# Side-chain choices in a minibinder for a Brucella/Ochrobactrum protein

The target was a cytoplasmic protein from the Brucella/Ochrobactrum group, possibly a single domain of it. Its binding site combined a largely hydrophobic helical surface with neighboring strands and loops.

Target sequence: MIMKQTNIFDEFQISLLVRQHGWSNLLLVLPDSTHMTPVSDAYSNVVNDILACCHSAIENYQHTQPFYDEPGGSVWKLTPDPVMKHLVRIRIYDLSGKAGEYSDADLITPAVDFLAKRKHLLLNLMMELWRTRLLYADASFQKDRQEFPHHRFESIWNKWSQANIGCPFALPSR

Starting 63-residue binder: GIRRYSYEIGEFEILEVIDVPLENVLEEMEKVVSENPGRIVSLQLFRIAKRRYLIVATLKKPN

The binder faced this site mainly through helix 1 and strand 3. All structures were models, and binding effects were computed from them rather than measured. Each variant was built on the running best and compared with it.

## Strand 3 and helix 1

The first swap, L45N, replaced a strand 3 leucine that rested on target Met127. This variant's predicted binding outperformed the starting design, making it the running best. Asn45 made a backbone hydrogen bond to target Gln13, while binder Leu43 left target Leu135. A small, neutral polar side chain may suit this spot near the target's charged Glu128 and Arg131.

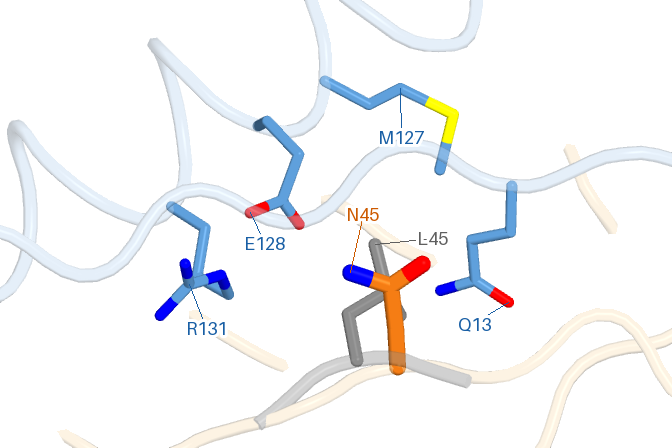
L45N beside target Gln13, Met127, Glu128 and Arg131, with the old side chain gray, the new one orange and target residues blue. These views use one predicted model apiece and draw its polar contacts as dashes; the text follows the consensus of the predictions, so the two can differ.

L26I/L43F changed helix residue Leu26, nestled against target Met127, Trp130, Trp157 and Phe169, and strand residue Leu43, which touched target Arg131. Against the running best, it likely lost on binding. Ile26 kept those partners and Phe43 added target Leu134 and Leu135, but binder Leu22 lost target Met127 and Phe169. The new shapes may have displaced the helix.

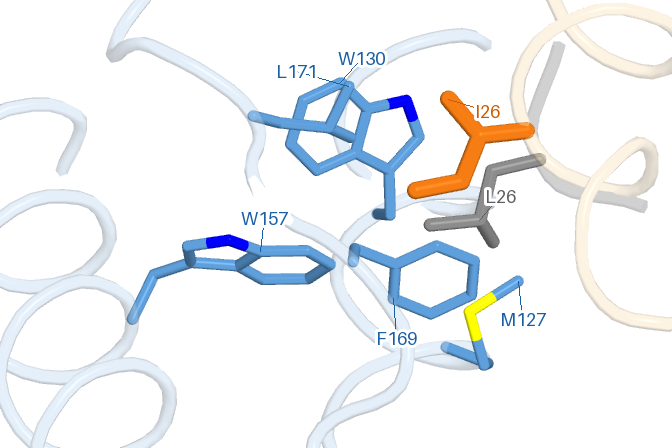
L26I with target Met127, Trp130, Trp157 and Phe169.

L22I/L43M altered position 43 again, along with helix residue Leu22, which touched target Leu123, Met127, Pro168 and Phe169. The pair reinforced the predicted interaction and was carried forward. Ile22 gave up Met127, Met43 reached target Leu135, and binder Arg47 gained a backbone hydrogen bond to target Gln13. Flexible methionine may have settled the strand, though neither swap was tested alone.

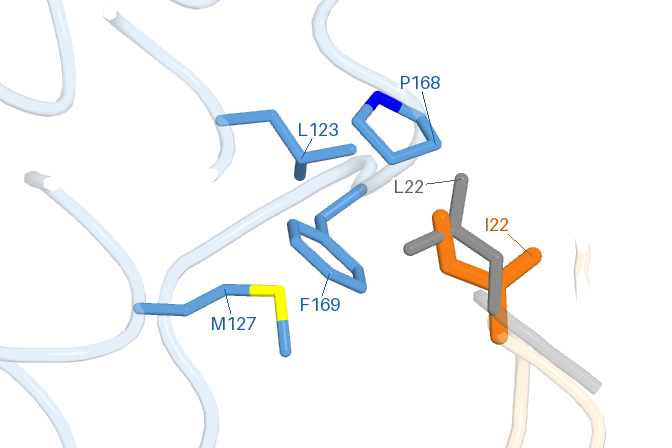
L22I with target Leu123, Met127, Pro168 and Phe169.

L26I/V33S changed Leu26, on the target's aromatic cluster of Trp130, Trp157 and Phe169, and Val33, further along the helix on target Leu134. Predicted recognition was far poorer than in the running best, and no reliable binding arrangement emerged. Isoleucine branches close to the backbone and might fit the cluster less well, but the two effects could not be separated.

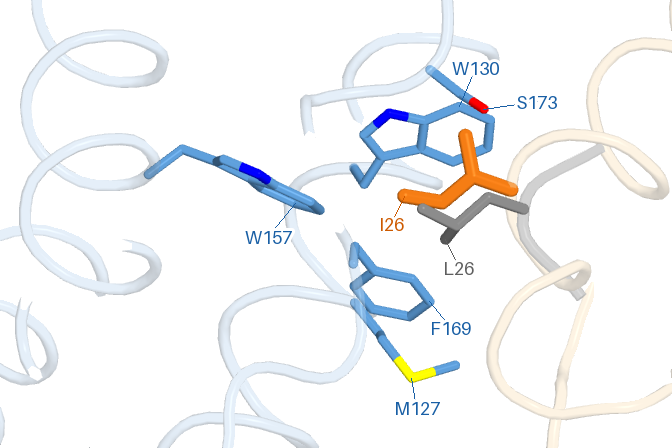
L26I overlaid on the earlier design's pose, with target Trp130, Trp157 and Phe169.

V33S/N45L replaced the same valine and Asn45, which now hydrogen-bonded to target Gln13 and Arg131. The change seemed to hurt predicted binding badly. Ser33 only grazed target Leu134, and Leu45 returned to target Met127, keeping the backbone bond to Gln13 but losing the Arg131 bond. That fitted a preference for asparagine here.

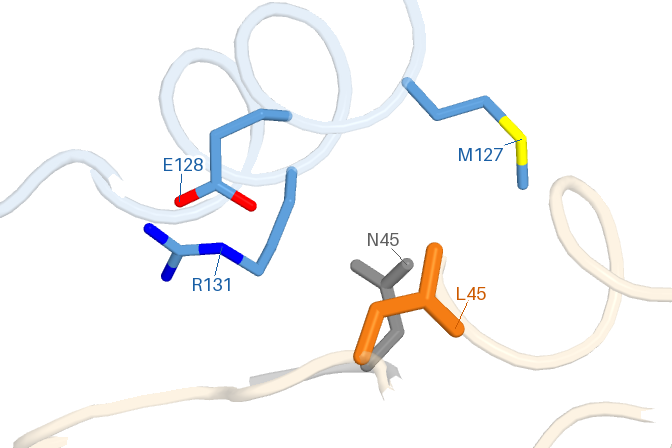
N45L with target Met127, Glu128 and Arg131.

L26I/N45L combined swaps at the aromatic cluster and the hydrogen-bonding asparagine. The variant's modelled binding fell far below the running best. Ile26 still met the target's aromatics, but Leu45 made neither hydrogen bond, and binder Met43 stopped packing against target Arg131. Added hydrophobic contact apparently could not replace the polar links.

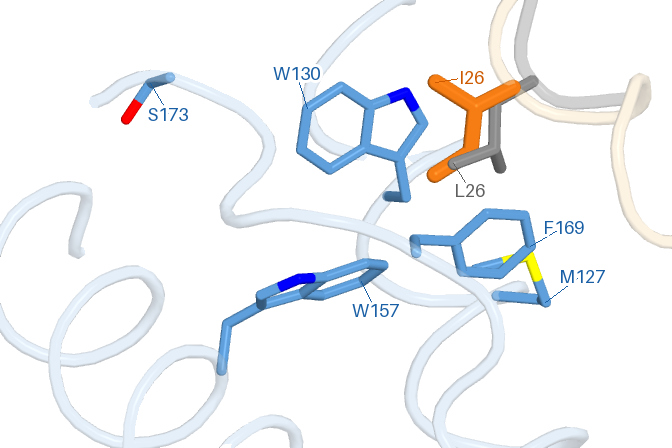
L26I with target Met127, Trp130, Trp157 and Phe169.

L26D/R47A changed Leu26 in the cluster and strand residue Arg47, whose backbone bonded to target Gln13. Against the running best, it likely lost heavily on binding. The model found no dependable placement. Burying aspartate's charge among aromatic rings is usually costly, although removing the arginine may also have mattered.

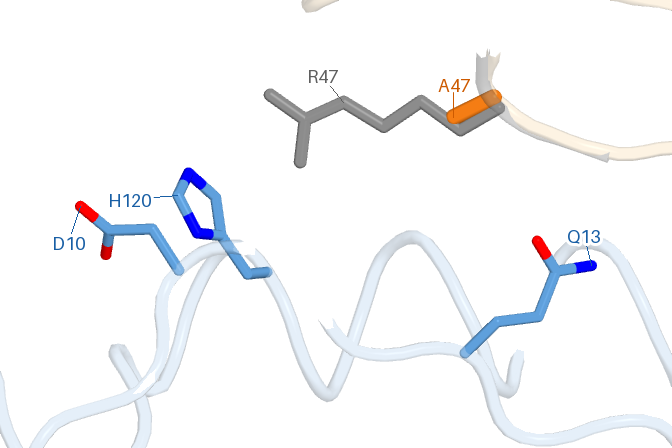
R47A overlaid on the earlier design's pose, with target Asp10, Gln13 and His120.

## Strand residue 44 and the helix's far end

V33I/Q44T altered Val33, on target Leu134, and Gln44, which lay against target Leu17 and hydrogen-bonded to target Arg131. These swaps severely undermined the predicted interaction, leaving the binder's position uncertain. Threonine may have been too short to reach Arg131, while isoleucine's contribution was unknown.

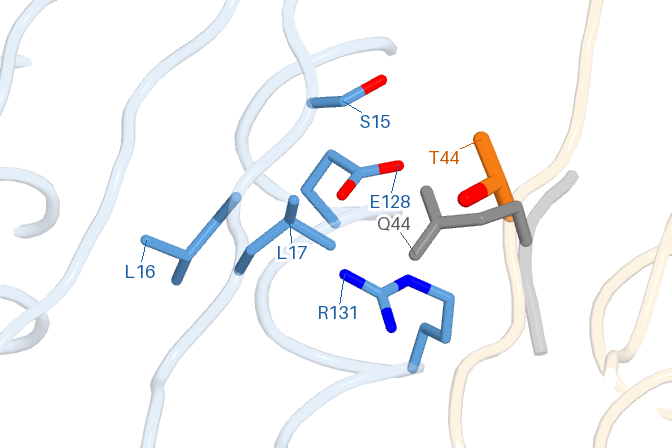
Q44T with target Leu17, Glu128 and Arg131.

Q44L/N63S replaced that glutamine and the terminal Asn63, which had no lasting target contact. Recognition was predicted to be much poorer than in the running best, with no trustworthy complex. Leucine's side chain cannot hydrogen-bond, so both swaps at 44 were consistent with a need for glutamine's reach and polarity.

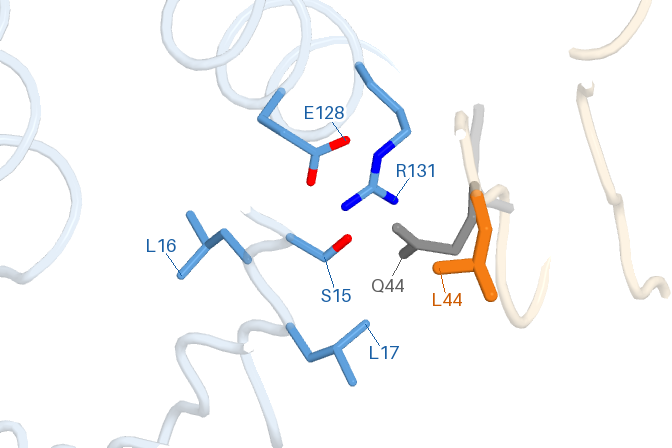
Q44L with target Leu17, Glu128 and Arg131.

F12N/V33S changed Phe12, a loop residue without stable target contact, and Val33, on target Leu134. The change seemed to help predicted binding and became the running best. Ser33 still touched Leu134, binder Met43 joined it, and binder Leu26 gained a backbone hydrogen bond to target Trp130. Asn12 made no lasting contact, so the source of the gain was unclear. The earlier losses with V33S may have reflected its partner swaps.

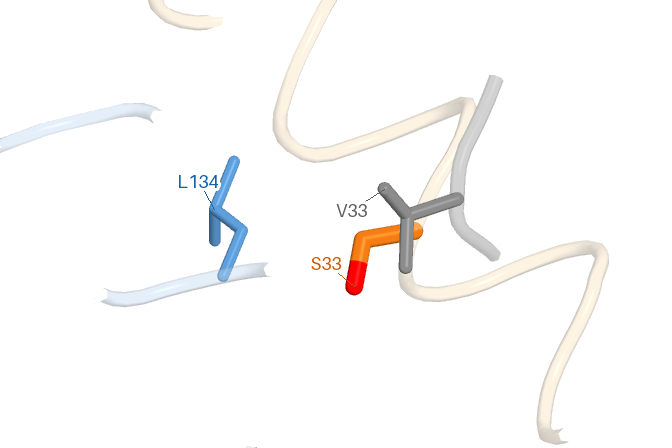
V33S beside target Leu134.

## The helix's hydrophobic face

I22R replaced the isoleucine now resting on target Pro168 and Phe169. The variant's computed binding underperformed the running best by a wide margin. Arg22 kept Pro168 but lost Phe169. This lone swap suggested that the nonpolar patch poorly accommodates a long, charged side chain.

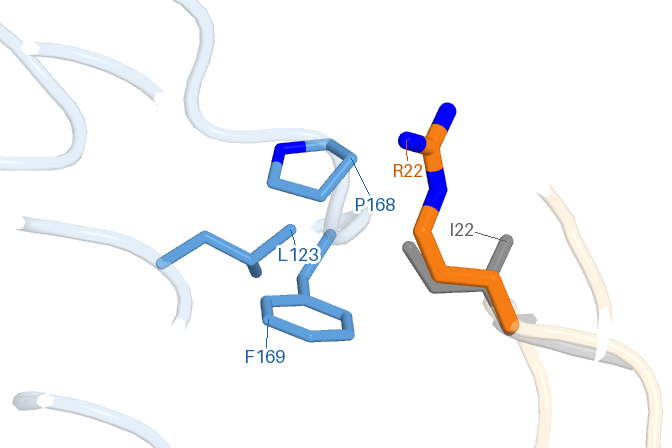
I22R with target Leu123, Pro168 and Phe169.

M29Y/N45E changed helix residue Met29, lying against target Arg131, and Asn45, by now only brushing target Gln13, Met127, Glu128 and Arg131. Against the running best, it likely lost badly on binding. No convincing complex formed in the model. Rigid tyrosine might have crowded the interface, or glutamate might have repelled target Glu128.

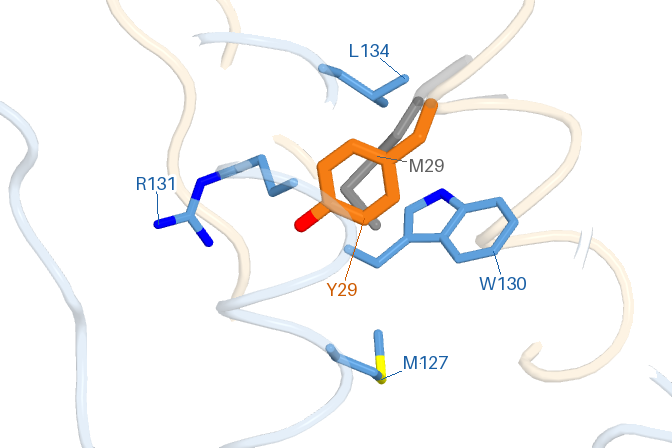
M29Y overlaid on the earlier design's pose, with target Met127, Trp130, Arg131 and Leu134.

V25L/S33L enlarged two helix residues, Val25 on target Met127 and Phe169, and Ser33 on target Leu134. Together they undermined the predicted interaction. Leu33 kept its partner, but Leu25 lost Phe169, and binder Leu26 lost its hydrogen bond to target Trp130. The extra bulk perhaps shifted the helix.

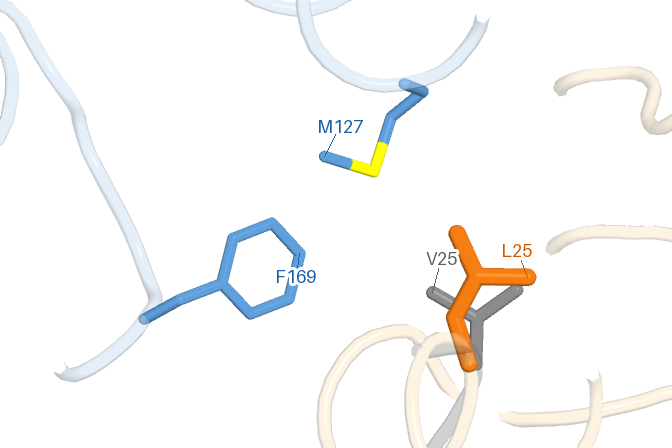
V25L with target Met127 and Phe169.

## The two ends of strand 3

I40R replaced a loop isoleucine just before the strand, in light contact with target Leu135, Asp138 and Phe141. Predicted recognition was far poorer than in the running best, and the binder could not be placed reliably. Despite the nearby aspartate, arginine may have suited the nonpolar neighbors poorly, though such faint contacts explained little.

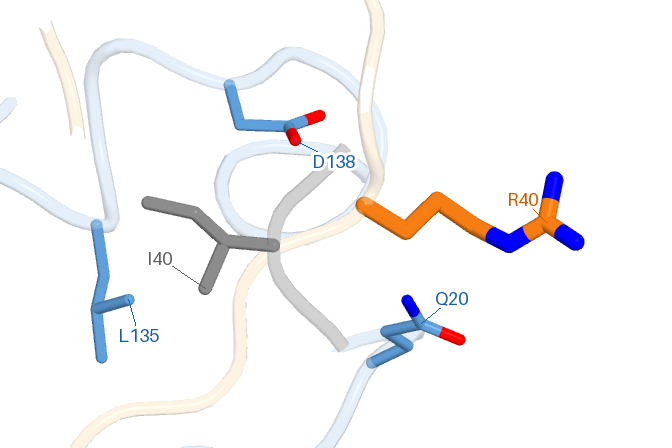
I40R overlaid on the earlier design's pose, with target Gln20, Leu135 and Asp138.

I40V/R47L trimmed that isoleucine and replaced Arg47, which now hydrogen-bonded to the backbone of target Asp10 as well as to target Gln13. The change seemed to hurt modelled binding greatly. Val40 kept the same light contacts, and Leu47 retained the backbone bond to Gln13 but lost Asp10. Losing arginine's hydrogen-bond donors was a plausible cause.

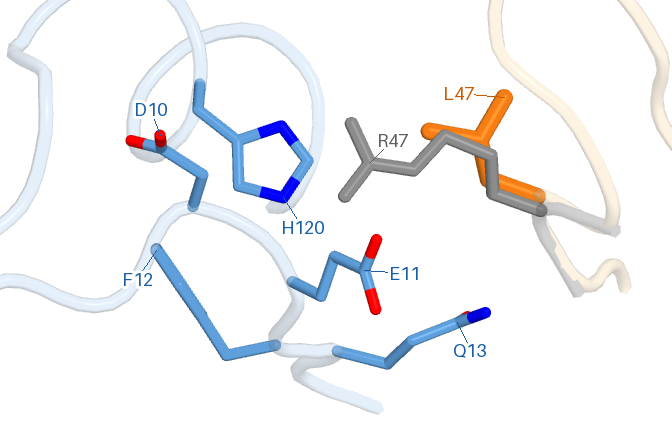
R47L with target Asp10, Glu11, Gln13 and His120.

R47I changed only that arginine, with its links to target Asp10 and Gln13. The variant's predicted binding fell far short of the running best, with no well-defined placement. Position 47 by itself therefore mattered, probably because isoleucine, like alanine and leucine, offers no side-chain hydrogen bond to the target's loop.

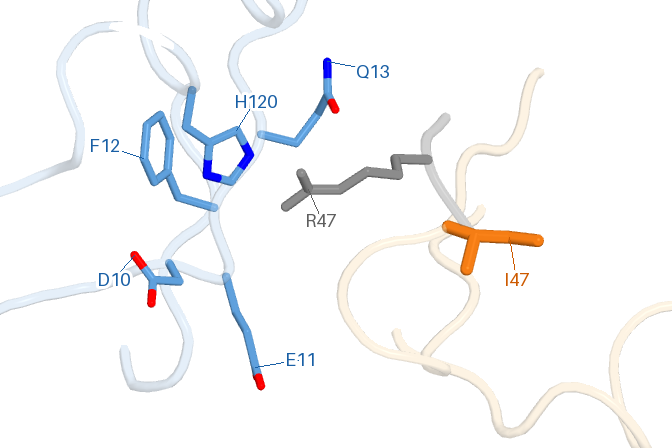
R47I with target Asp10, Glu11, Gln13 and His120.

## The target's aromatic cluster

N12G/L26F changed Asn12, which had no regular target partner, and Leu26, seated in the cluster and backbone-bonded to target Trp130. Against the running best, it likely lost by a large margin on binding. Phe26 kept those contacts and spread onto target Leu123, Met127 and Pro168, but binder Ile22 and Val25 both lost target Phe169. The ring may have displaced its neighbors, though glycine could also have loosened the binder's loop.

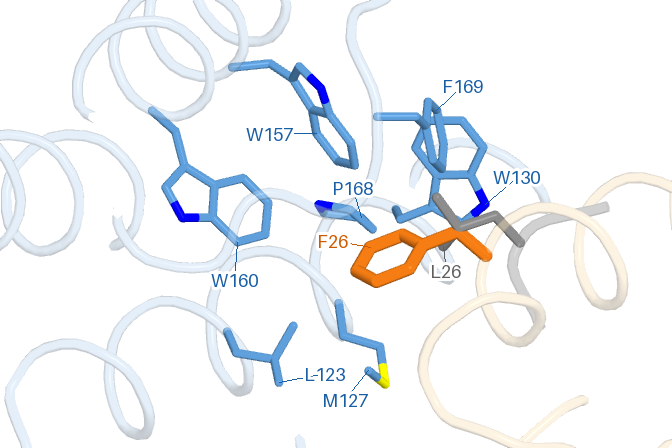
L26F with target Leu123, Met127, Trp130, Trp157, Pro168 and Phe169.

## What the target wants from a binder

The overall best design carried F12N/L22I/V33S/L43M/N45 in place of the starting residues, the asparagine coming from L45N. It was predicted to bind far better than the start, through a confidently modelled interface.

Final sequence: GIRRYSYEIGENEILEVIDVPIENVLEEMEKVSSENPGRIVSMQNFRIAKRRYLIVATLKKPN

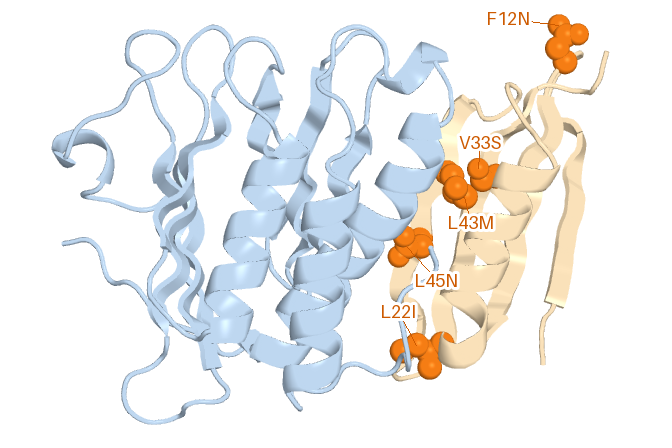
The final complex, with the target pale blue, the binder pale orange and side chains differing from the start as orange spheres.

On helix 1, the predictions favored medium-sized aliphatic side chains: binder Ile22 on target Pro168 and Phe169, Val25 on target Met127 and Phe169, and Leu26 in the aromatic cluster. Every variant replacing Leu26 fared worse, although each carried a second swap. Binder Met29 covered target Arg131, Glu30 and the small Ser33 met target Leu134, and Tyr53 on strand 4 rested on target Met127.

On strand 3, they favored flexible, hydrophobic Met43 against target Arg131, Leu134 and Leu135, followed by polar residues: Gln44, the small neutral Asn45, and Arg47 reaching the backbone of target Asp10.

The predictions argued most directly against arginine at binder positions 22 and 40, and against leucine at 45 or isoleucine at 47. Paired swaps also cautioned against charge at 26, shorter or nonpolar residues at 44, and extra bulk along the helix, where new contacts could come at their neighbors' expense.